The target is a calmodulin-alpha-like protein from Agrilus planipennis, possibly a single domain of it. Its mostly helical binding site combines a hydrophobic surface edged with acidic residues in the C-terminal half with a helix in the N-terminal half.

Target sequence: MAEELTDEQLIEIKEAHAAFDKYGDGWISRHNLEKAMYKLGLVPTEAEVLSIIYSIDKDGTGHIPLKEFIDTVAPMLKDYPTEEVLKDAFNVFDKDGTGYITAKQLKEVMVNLGDIVPDEDMDIMIHEADVDGDGKVGFEDFVILMRPNK

The starting design is a 74-residue minibinder with two helices at the interface: MPPSRLELVVARIDRFLERLDRSFIAQLRALPKPGSPAARALIRDWFHRKNFFRPLREAIQARAERERAEAARQ

In silico complex, binder last:
Amino acid sequence: MAEELTDEQLIEIKEAHAAFDKYGDGWISRHNLEKAMYKLGLVPTEAEVLSIIYSIDKDGTGHIPLKEFIDTVAPMLKDYPTEEVLKDAFNVFDKDGTGYITAKQLKEVMVNLGDIVPDEDMDIMIHEADVDGDGKVGFEDFVILMRPNK
Amino acid sequence: MPPSRLELVVARIDRFLERLDRSFIAQLRALPKPGSPAARALIRDWFHRKNFFRPLREAIQARAERERAEAARQ
């Protein structure tokens, strides 16, 4: 959970939560979640805020307790995902288990949401992701692309 | 000035990311309970798709900016 979180980062997370815990009840409202995240320098989209709410507020109470807030925002402040997380992410695209993400697989993800994607555009995308130049995106290429400190 | 090929690809990724978010929000709000296995699966799938395409988008955008700056010096 907070294994790689510095004491200073933990304090900042607690302060951001406390700033919106007006009555000291140990929770903030879901309406203040976005503001608390802004205090930490995070700029979430609507989808990101909703994903967090659906992960924490399982009973629909509208309450974001401190522990759950820490657990949620701490990974957002980390530099690098675990290998298990990276492998899970890679498998979303490599449905056939080949060890590679192809232009076809990337195109299918985009087309599934109603995009029309020319092959030339797919070639550009693959070329940018393909660090070792073999025409497809291996796990090592994927890891380099996912690296947070660009 | 007309957009470069790279700028057109960035715009396509941006439209895809917008549709991804919109579809995700709609699907999540349609679920009867937050925190369900179905919600966790949707969040996991959305998260990984978004975080593949976003760094890719940024890399292509950076290349487009470098090429535009190079062309402007000539």
């Amino acid at each position: 959970m907070a294994e790689e979180l510095t004491d200073e980062q933990l304090i900042e997370i607690k302060e951001a939560h406390a700033a919106f815990d007006k009555y000291g009840d140990g929770w903030i409202s879901r309406h203040n979640l976005e503001k608390a995240m802004y205090k930490l320098g995070l700029v979430p989209t609507e989808a990101e805020v909703l994903s967090i709410i659906y992960s924490i507020d399982k009973d629909g109470t509208g309450h974001i307790p401190l522990k759950e807030f820490i657990d949620t925002v701490a990974p957002m402040l980390k530099d690098y995902p675990t290998e298990e997380v990276l492998k899970d992410a890679f498998n979303v695209f490599d449905k056939d288990g080949t060890g590679y993400i192809t232009a076809k697989q990337l195109k299918e993800v985009m087309v599934n949401l109603g995009d029309i994607v020319p092959d030339e555009d797919m070639d550009i995308m693959i070329h940018e992701a393909d660090v070792d130049g073999d025409g497809k995106v291996g796990f090592e290429d994927f890891v380099i692309l996912m690296r947070p400190n660009k | 000035m007309p957009p470069s090929r790279l700028e057109l690809v960035v715009a396509r990724i941006d439209r895809f990311l917008e549709r991804l978010d919109r579809s995700f929000i709609a699907q999540l709000r349609a679920l009867p309970k937050p925190g369900s296995p179905a919600a966790r699966a949707l969040i996991r799938d959305w998260f990984h798709r978004k975080n593949f395409f976003r760094p890719l988008r940024e890399a292509i955008q950076a290349r487009a900016e470098r090429e535009r700056a190079e062309a402007a010096r000539q």

All structures here, and all verdicts on binding, are computed rather than measured. Each mutant is made from, and compared with, the best design so far, called the incumbent.

Binder R63, on helix 2, forms a salt bridge with target E128. Does R63→Y make the association less stable?

Result: Yes, it is predicted to be far less stable. The mutant cannot be placed reliably on the target. Tyrosine probably fails to replace the positive charge that pairs with E128.

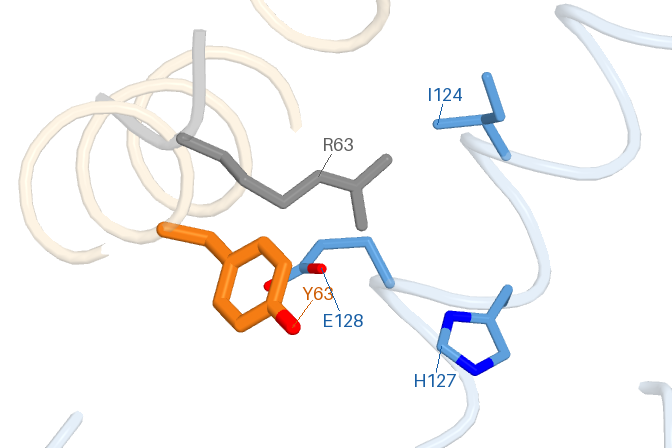
R63→Y near target I124, H127 and E128, with the old side chain gray, the new one orange and target residues blue. Each close-up shows one of several predicted models, with close polar atoms joined by dashes; only those that persist from model to model count as bonds in the text.

Binder R5, on helix 1, rests against target I124. What does R5→K do to affinity?

Result: Predicted affinity is about unchanged, and the incumbent stays. Lysine still meets I124 and adds salt bridges to target E120 and D121, which may be too exposed to water to contribute much.

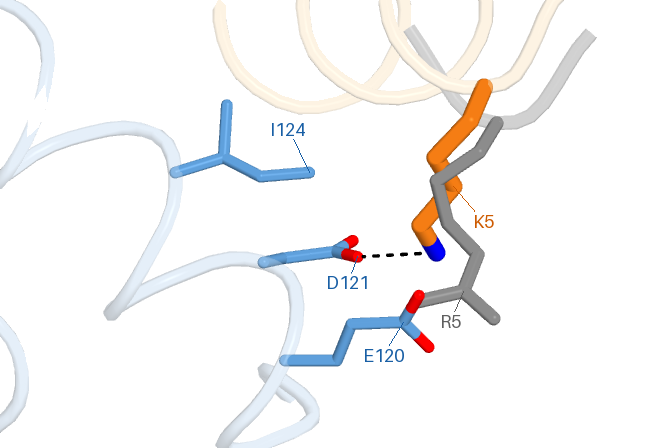
R5→K beside target E120, D121 and I124.

Binder R54, on helix 2, makes a salt bridge with target E48. Could R54→M cost the binder some grip?

Result: No, the modelled grip stays much as before, and R54 is retained. Methionine finds no lasting contact, suggesting that this bridge is dispensable on its own.

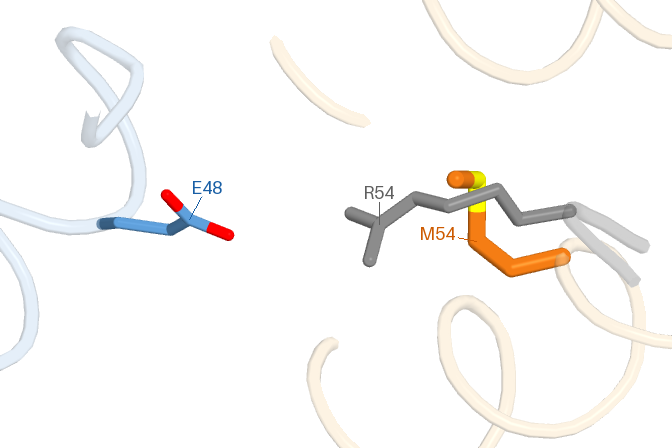
R54→M near target E48.

Binder E58, on helix 2, has no consistent contact with the target. Does E58→D destabilize the complex?

Result: No, computed stability is about the same, and the incumbent stays. Aspartate also lacks a partner, so shortening this acidic side chain probably changes little at the interface.

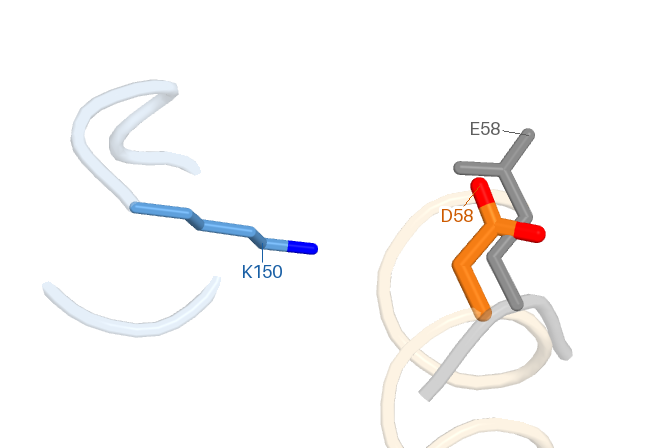
E58→D shown with target K150.

Binder F24, on helix 1, lies against target A47 and S51. What does F24→V do to affinity?

Result: It leaves predicted affinity about unchanged and is not adopted. Valine only grazes A47, while binder D21 gains a hydrogen bond to target T45. A smaller nonpolar group apparently suffices.

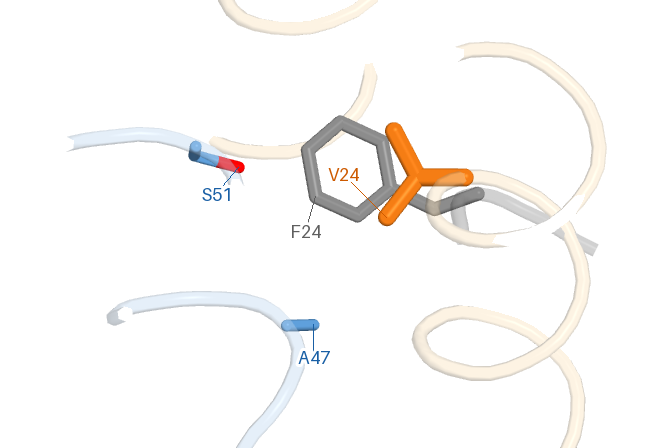
F24→V beside target A47 and S51.

Binder G35, in the loop between the helices, brushes target Y54 and K58. Could G35→A loosen the grip?

Result: No, the expected grip is about the same, and glycine stays. Alanine contacts K58 and forms a backbone-to-backbone hydrogen bond with Y54, but these additions bring no clear benefit.

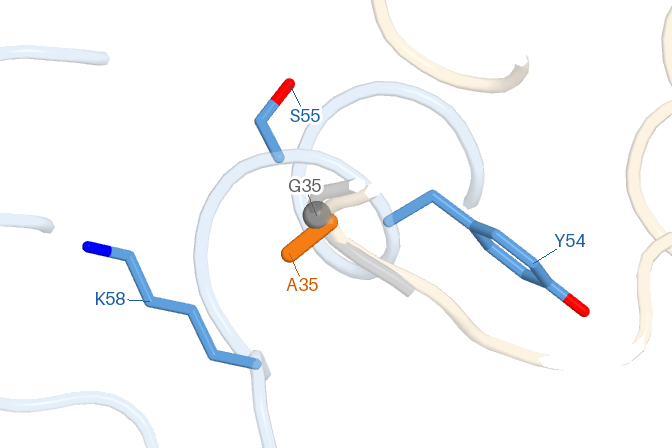
G35→A near target Y54, S55 and K58.

Binder N51, on helix 2, only just reaches target M146. Does N51→M make the association less stable?

Result: No, the predicted association becomes more stable, and this mutant becomes the incumbent. Methionine nestles against target P81, V85, A89 and M146, although binder L56 loses target L145. A long, flexible, nonpolar side chain likely suits this hydrophobic patch better than a short amide.

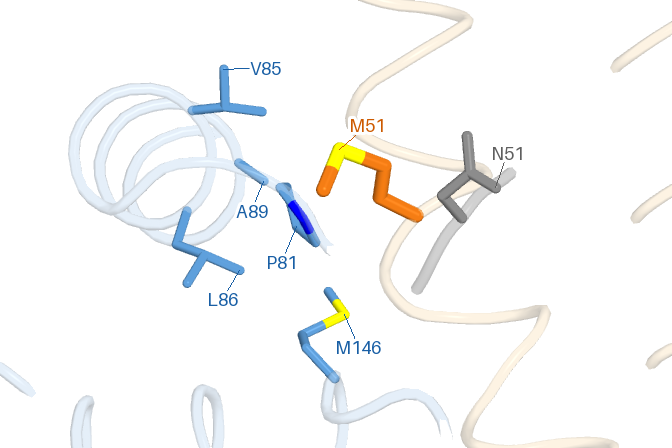
N51→M among target P81, V85, A89 and M146.

Return to binder F24, whose ring meets target A47 and S51. With M51 in place, what does F24→T do to affinity?

Result: It lowers predicted affinity and is dropped. Threonine holds neither contact, though binder D21 gains a hydrogen bond to target T45 and binder K50 a salt bridge to target E48. Since similarly sized valine is tolerated in the earlier background, polarity is a likelier cause than size.

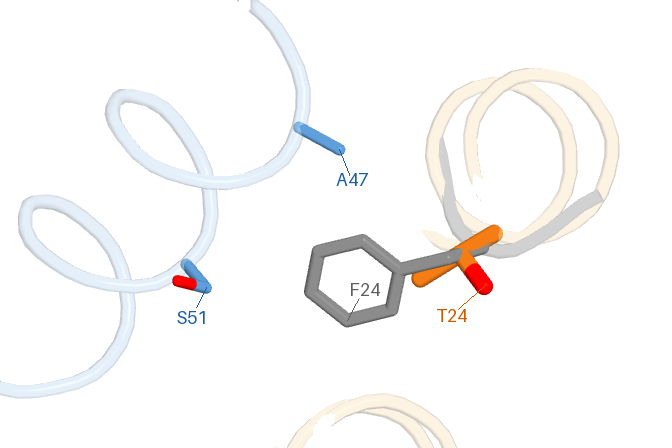
F24→T beside target A47 and S51.

Binder L6 touches target I124, binder P34 target Y54, binder I43 target S51 and Y54, and binder I60 target M125 and E128. Could L6→G, P34→A, I43→E and I60→A together cost some grip?

Result: Yes, the modelled grip loosens, and the incumbent stays. In the binder, G6 loses contact, A60 merely skims E128, A34 keeps Y54, and E43 hydrogen-bonds to S51 but leaves Y54. Binder F52 and F53 also lose some packing. Reduced hydrophobic burial is a plausible cause, but no mutation can be singled out.

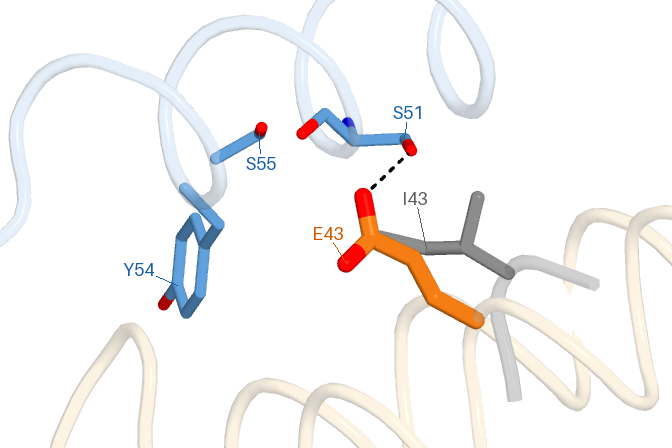
I43→E near target S51, Y54 and S55.

Binder K50, on helix 2, lightly touches target T45. Does K50→R make the complex less stable?

Result: No, predicted stability is about the same, and lysine stays. Arginine forms a salt bridge with target E48, while binder F52 gains target A129 and binder M51 loses target P81. Keeping the same charge may explain the similar outcome.

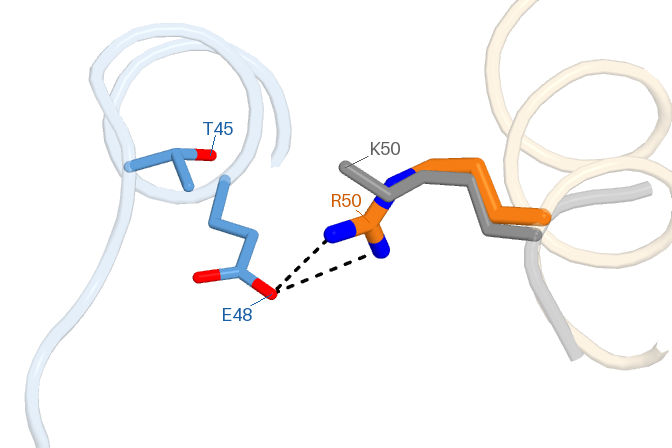
K50→R beside target T45 and E48.

Binder P34 rests on target Y54, binder F47 grazes target V85, binder R49 sits near the like-charged target K95, and binder P55 meets target L145. What do P34→S, F47→Q, R49→T and P55→R together do to affinity?

Result: They raise predicted affinity, and all four enter the incumbent. Binder S34 keeps Y54 and hydrogen-bonds to the backbone of target K58, binder Q47 has no stable partner, and binder T49 touches target F93. Binder R55 hydrogen-bonds to the backbones of target D79 and M146. The new bonds and relief of charge repulsion may both help, though their shares are unknown.

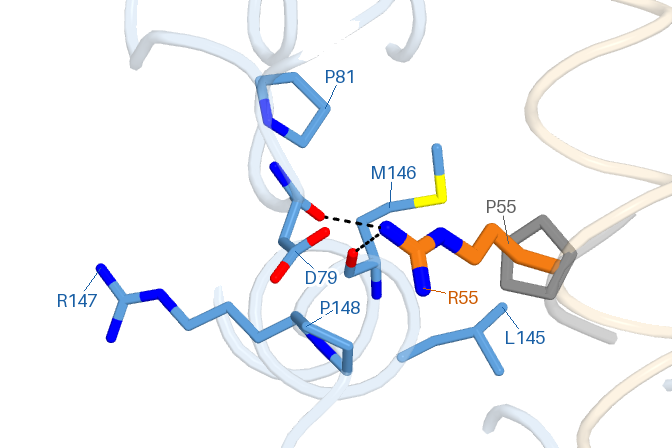
P55→R near target D79, L145, M146 and P148.

Binder F16 lies against target V109, M110, L113 and D115, and binder R19 pairs with that same aspartate. Binder D21 contacts target T45 and A47, while binder F52 sits among target F93, L106, F142 and L145. Could F16→R, R19→Q, D21→E and F52→A together weaken the grip?

Result: Yes, the predicted grip loosens greatly, and the mutant is discarded. No dependable bound arrangement emerges. Putting charge against a hydrophobic surface and removing a well-enclosed ring are plausible causes, but neither is tested alone.

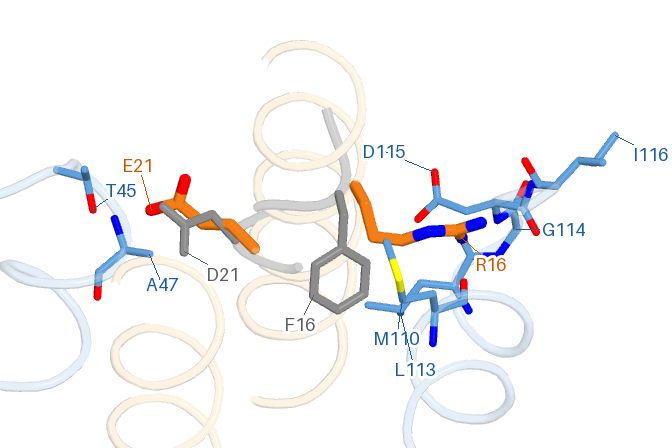
F16→R and D21→E, laid onto the incumbent's pose, near target T45, A47, M110, L113 and D115.

Binder R12 forms a salt bridge with target D121, hydrogen-bonds to the backbone of target I116 and touches target M110, V117 and P118. Binder I25 meets target E46, A47 and L50, binder D45 brushes target V92, and binder R54 pairs with target E48. Do R12→L, I25→T, D45→A and R54→Y together destabilize the association?

Result: Yes, computed stability falls sharply, and the incumbent stays. Leucine touches target V117, D121 and M125 without arginine's polar bonds. Threonine and alanine find no lasting partners, and tyrosine trades the salt bridge for target Y38. The combined loss of polar bonds and packing probably matters, with no single culprit established.

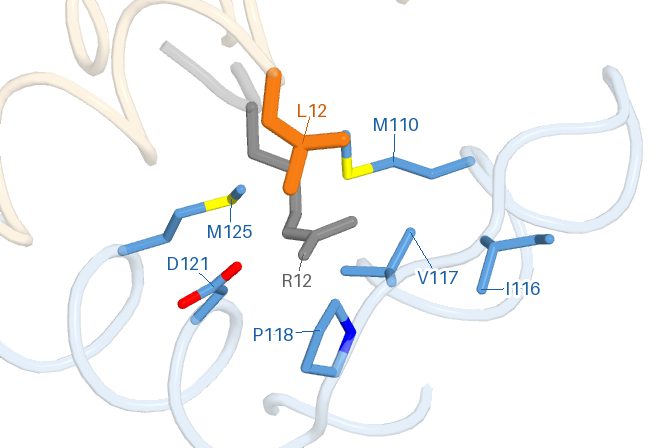
R12→L among target I116, V117, D121 and M125.

Binder K50 now has a hydrogen bond to target T45 and a salt bridge to target E48. What does K50→R do to affinity in this setting?

Result: Predicted affinity is again about unchanged, so lysine remains. Arginine keeps the bridge, but both it and binder D21 lack the bond to T45. Either positive side chain seems adequate.

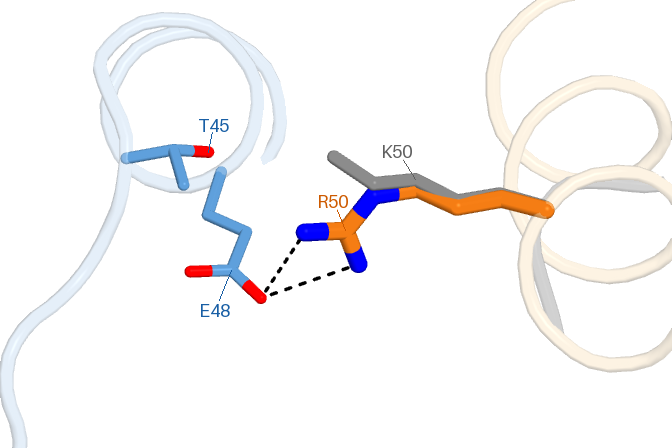
K50→R with target T45 and E48.

Binder L28, on helix 1, leans on target L50 and Y54. Could L28→S cost some grip?

Result: No, the modelled grip stays much as before, and the incumbent is kept. Serine loses both contacts, but binder A39 and I43 now reach Y54 and may compensate.

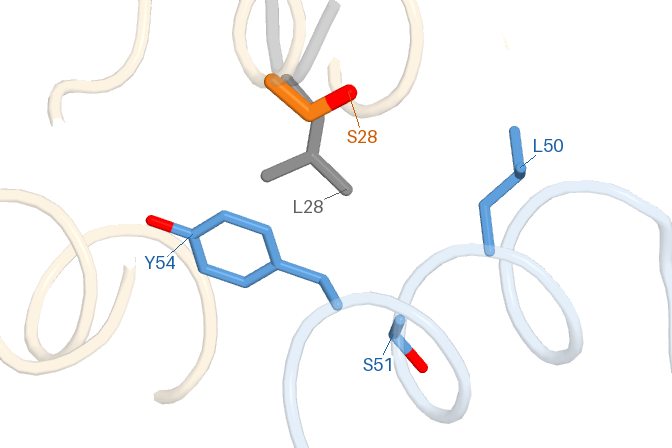
L28→S near target L50, S51 and Y54.

Binder I43, on helix 2, sits against target S51. Does I43→L make the association less stable?

Result: No, expected stability is about the same, and isoleucine stays. Leucine also contacts S51, presumably serving equally well because its size and hydrophobicity are similar.

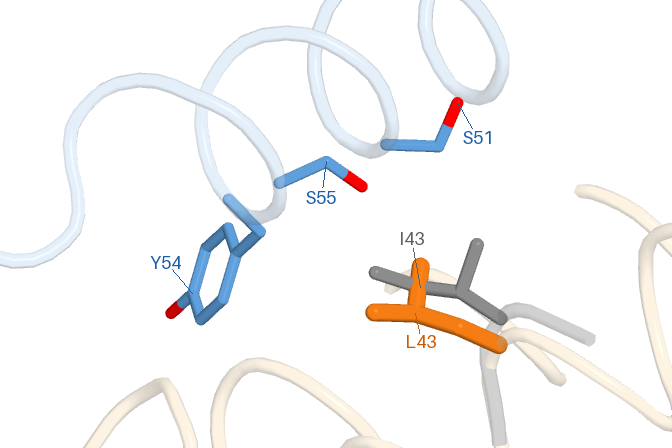
I43→L beside target S51, Y54 and S55.

Binder W46, on helix 2, covers target A47, E48 and S51. What does W46→Y do to affinity?

Result: It raises predicted affinity and joins the incumbent. Tyrosine keeps the same partners. Binder Q47 gains a hydrogen bond to S51 and binder I43 reaches target Y54, while binder L28 loses target L50. The smaller ring may let its neighbours settle closer to the target.

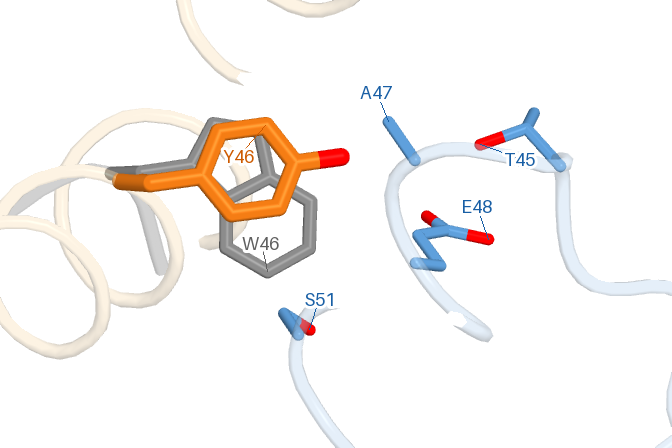
W46→Y near target T45, A47, E48 and S51.

This last mutant is the best design overall and is predicted to bind far better than the start. It carries P34→S, W46→Y, F47→Q, R49→T, N51→M and P55→R.

Final sequence: MPPSRLELVVARIDRFLERLDRSFIAQLRALPKSGSPAARALIRDYQHTKMFFRRLREAIQARAERERAEAARQ

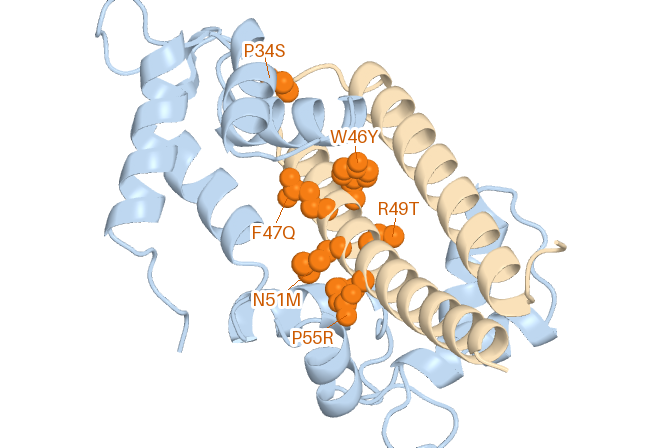
The final complex, with the target pale blue, the binder pale orange and side chains that differ from the start as orange spheres.

For this target, the predictions favor a binder that covers the hydrophobic surface with large nonpolar side chains. Binder F16, F52 and F53 lie over target F93, L106, V109, M110 and their neighbours, while binder V9, I13, L56 and I60 gather around target M125, though none is tested alone. The clearest evidence is the gain from methionine at binder position 51, beside target V85 and M146.

Along the acidic rim, they favor positive charge, especially binder R63 facing target E128 and possibly binder R12 facing target D121. Extra salt bridges from binder positions 5 and 50 bring no evident gain. Against the target helix bearing A47 and S51, the binder fares better with tyrosine than tryptophan at 46, and accepts phenylalanine or valine at 24 and isoleucine or leucine at 43. Binder S34, Q47, T49 and R55 are favored as a group.

The predictions argue against tyrosine at binder position 63, polar threonine at 24, and combinations that shrink several hydrophobic contact residues or make them polar or charged.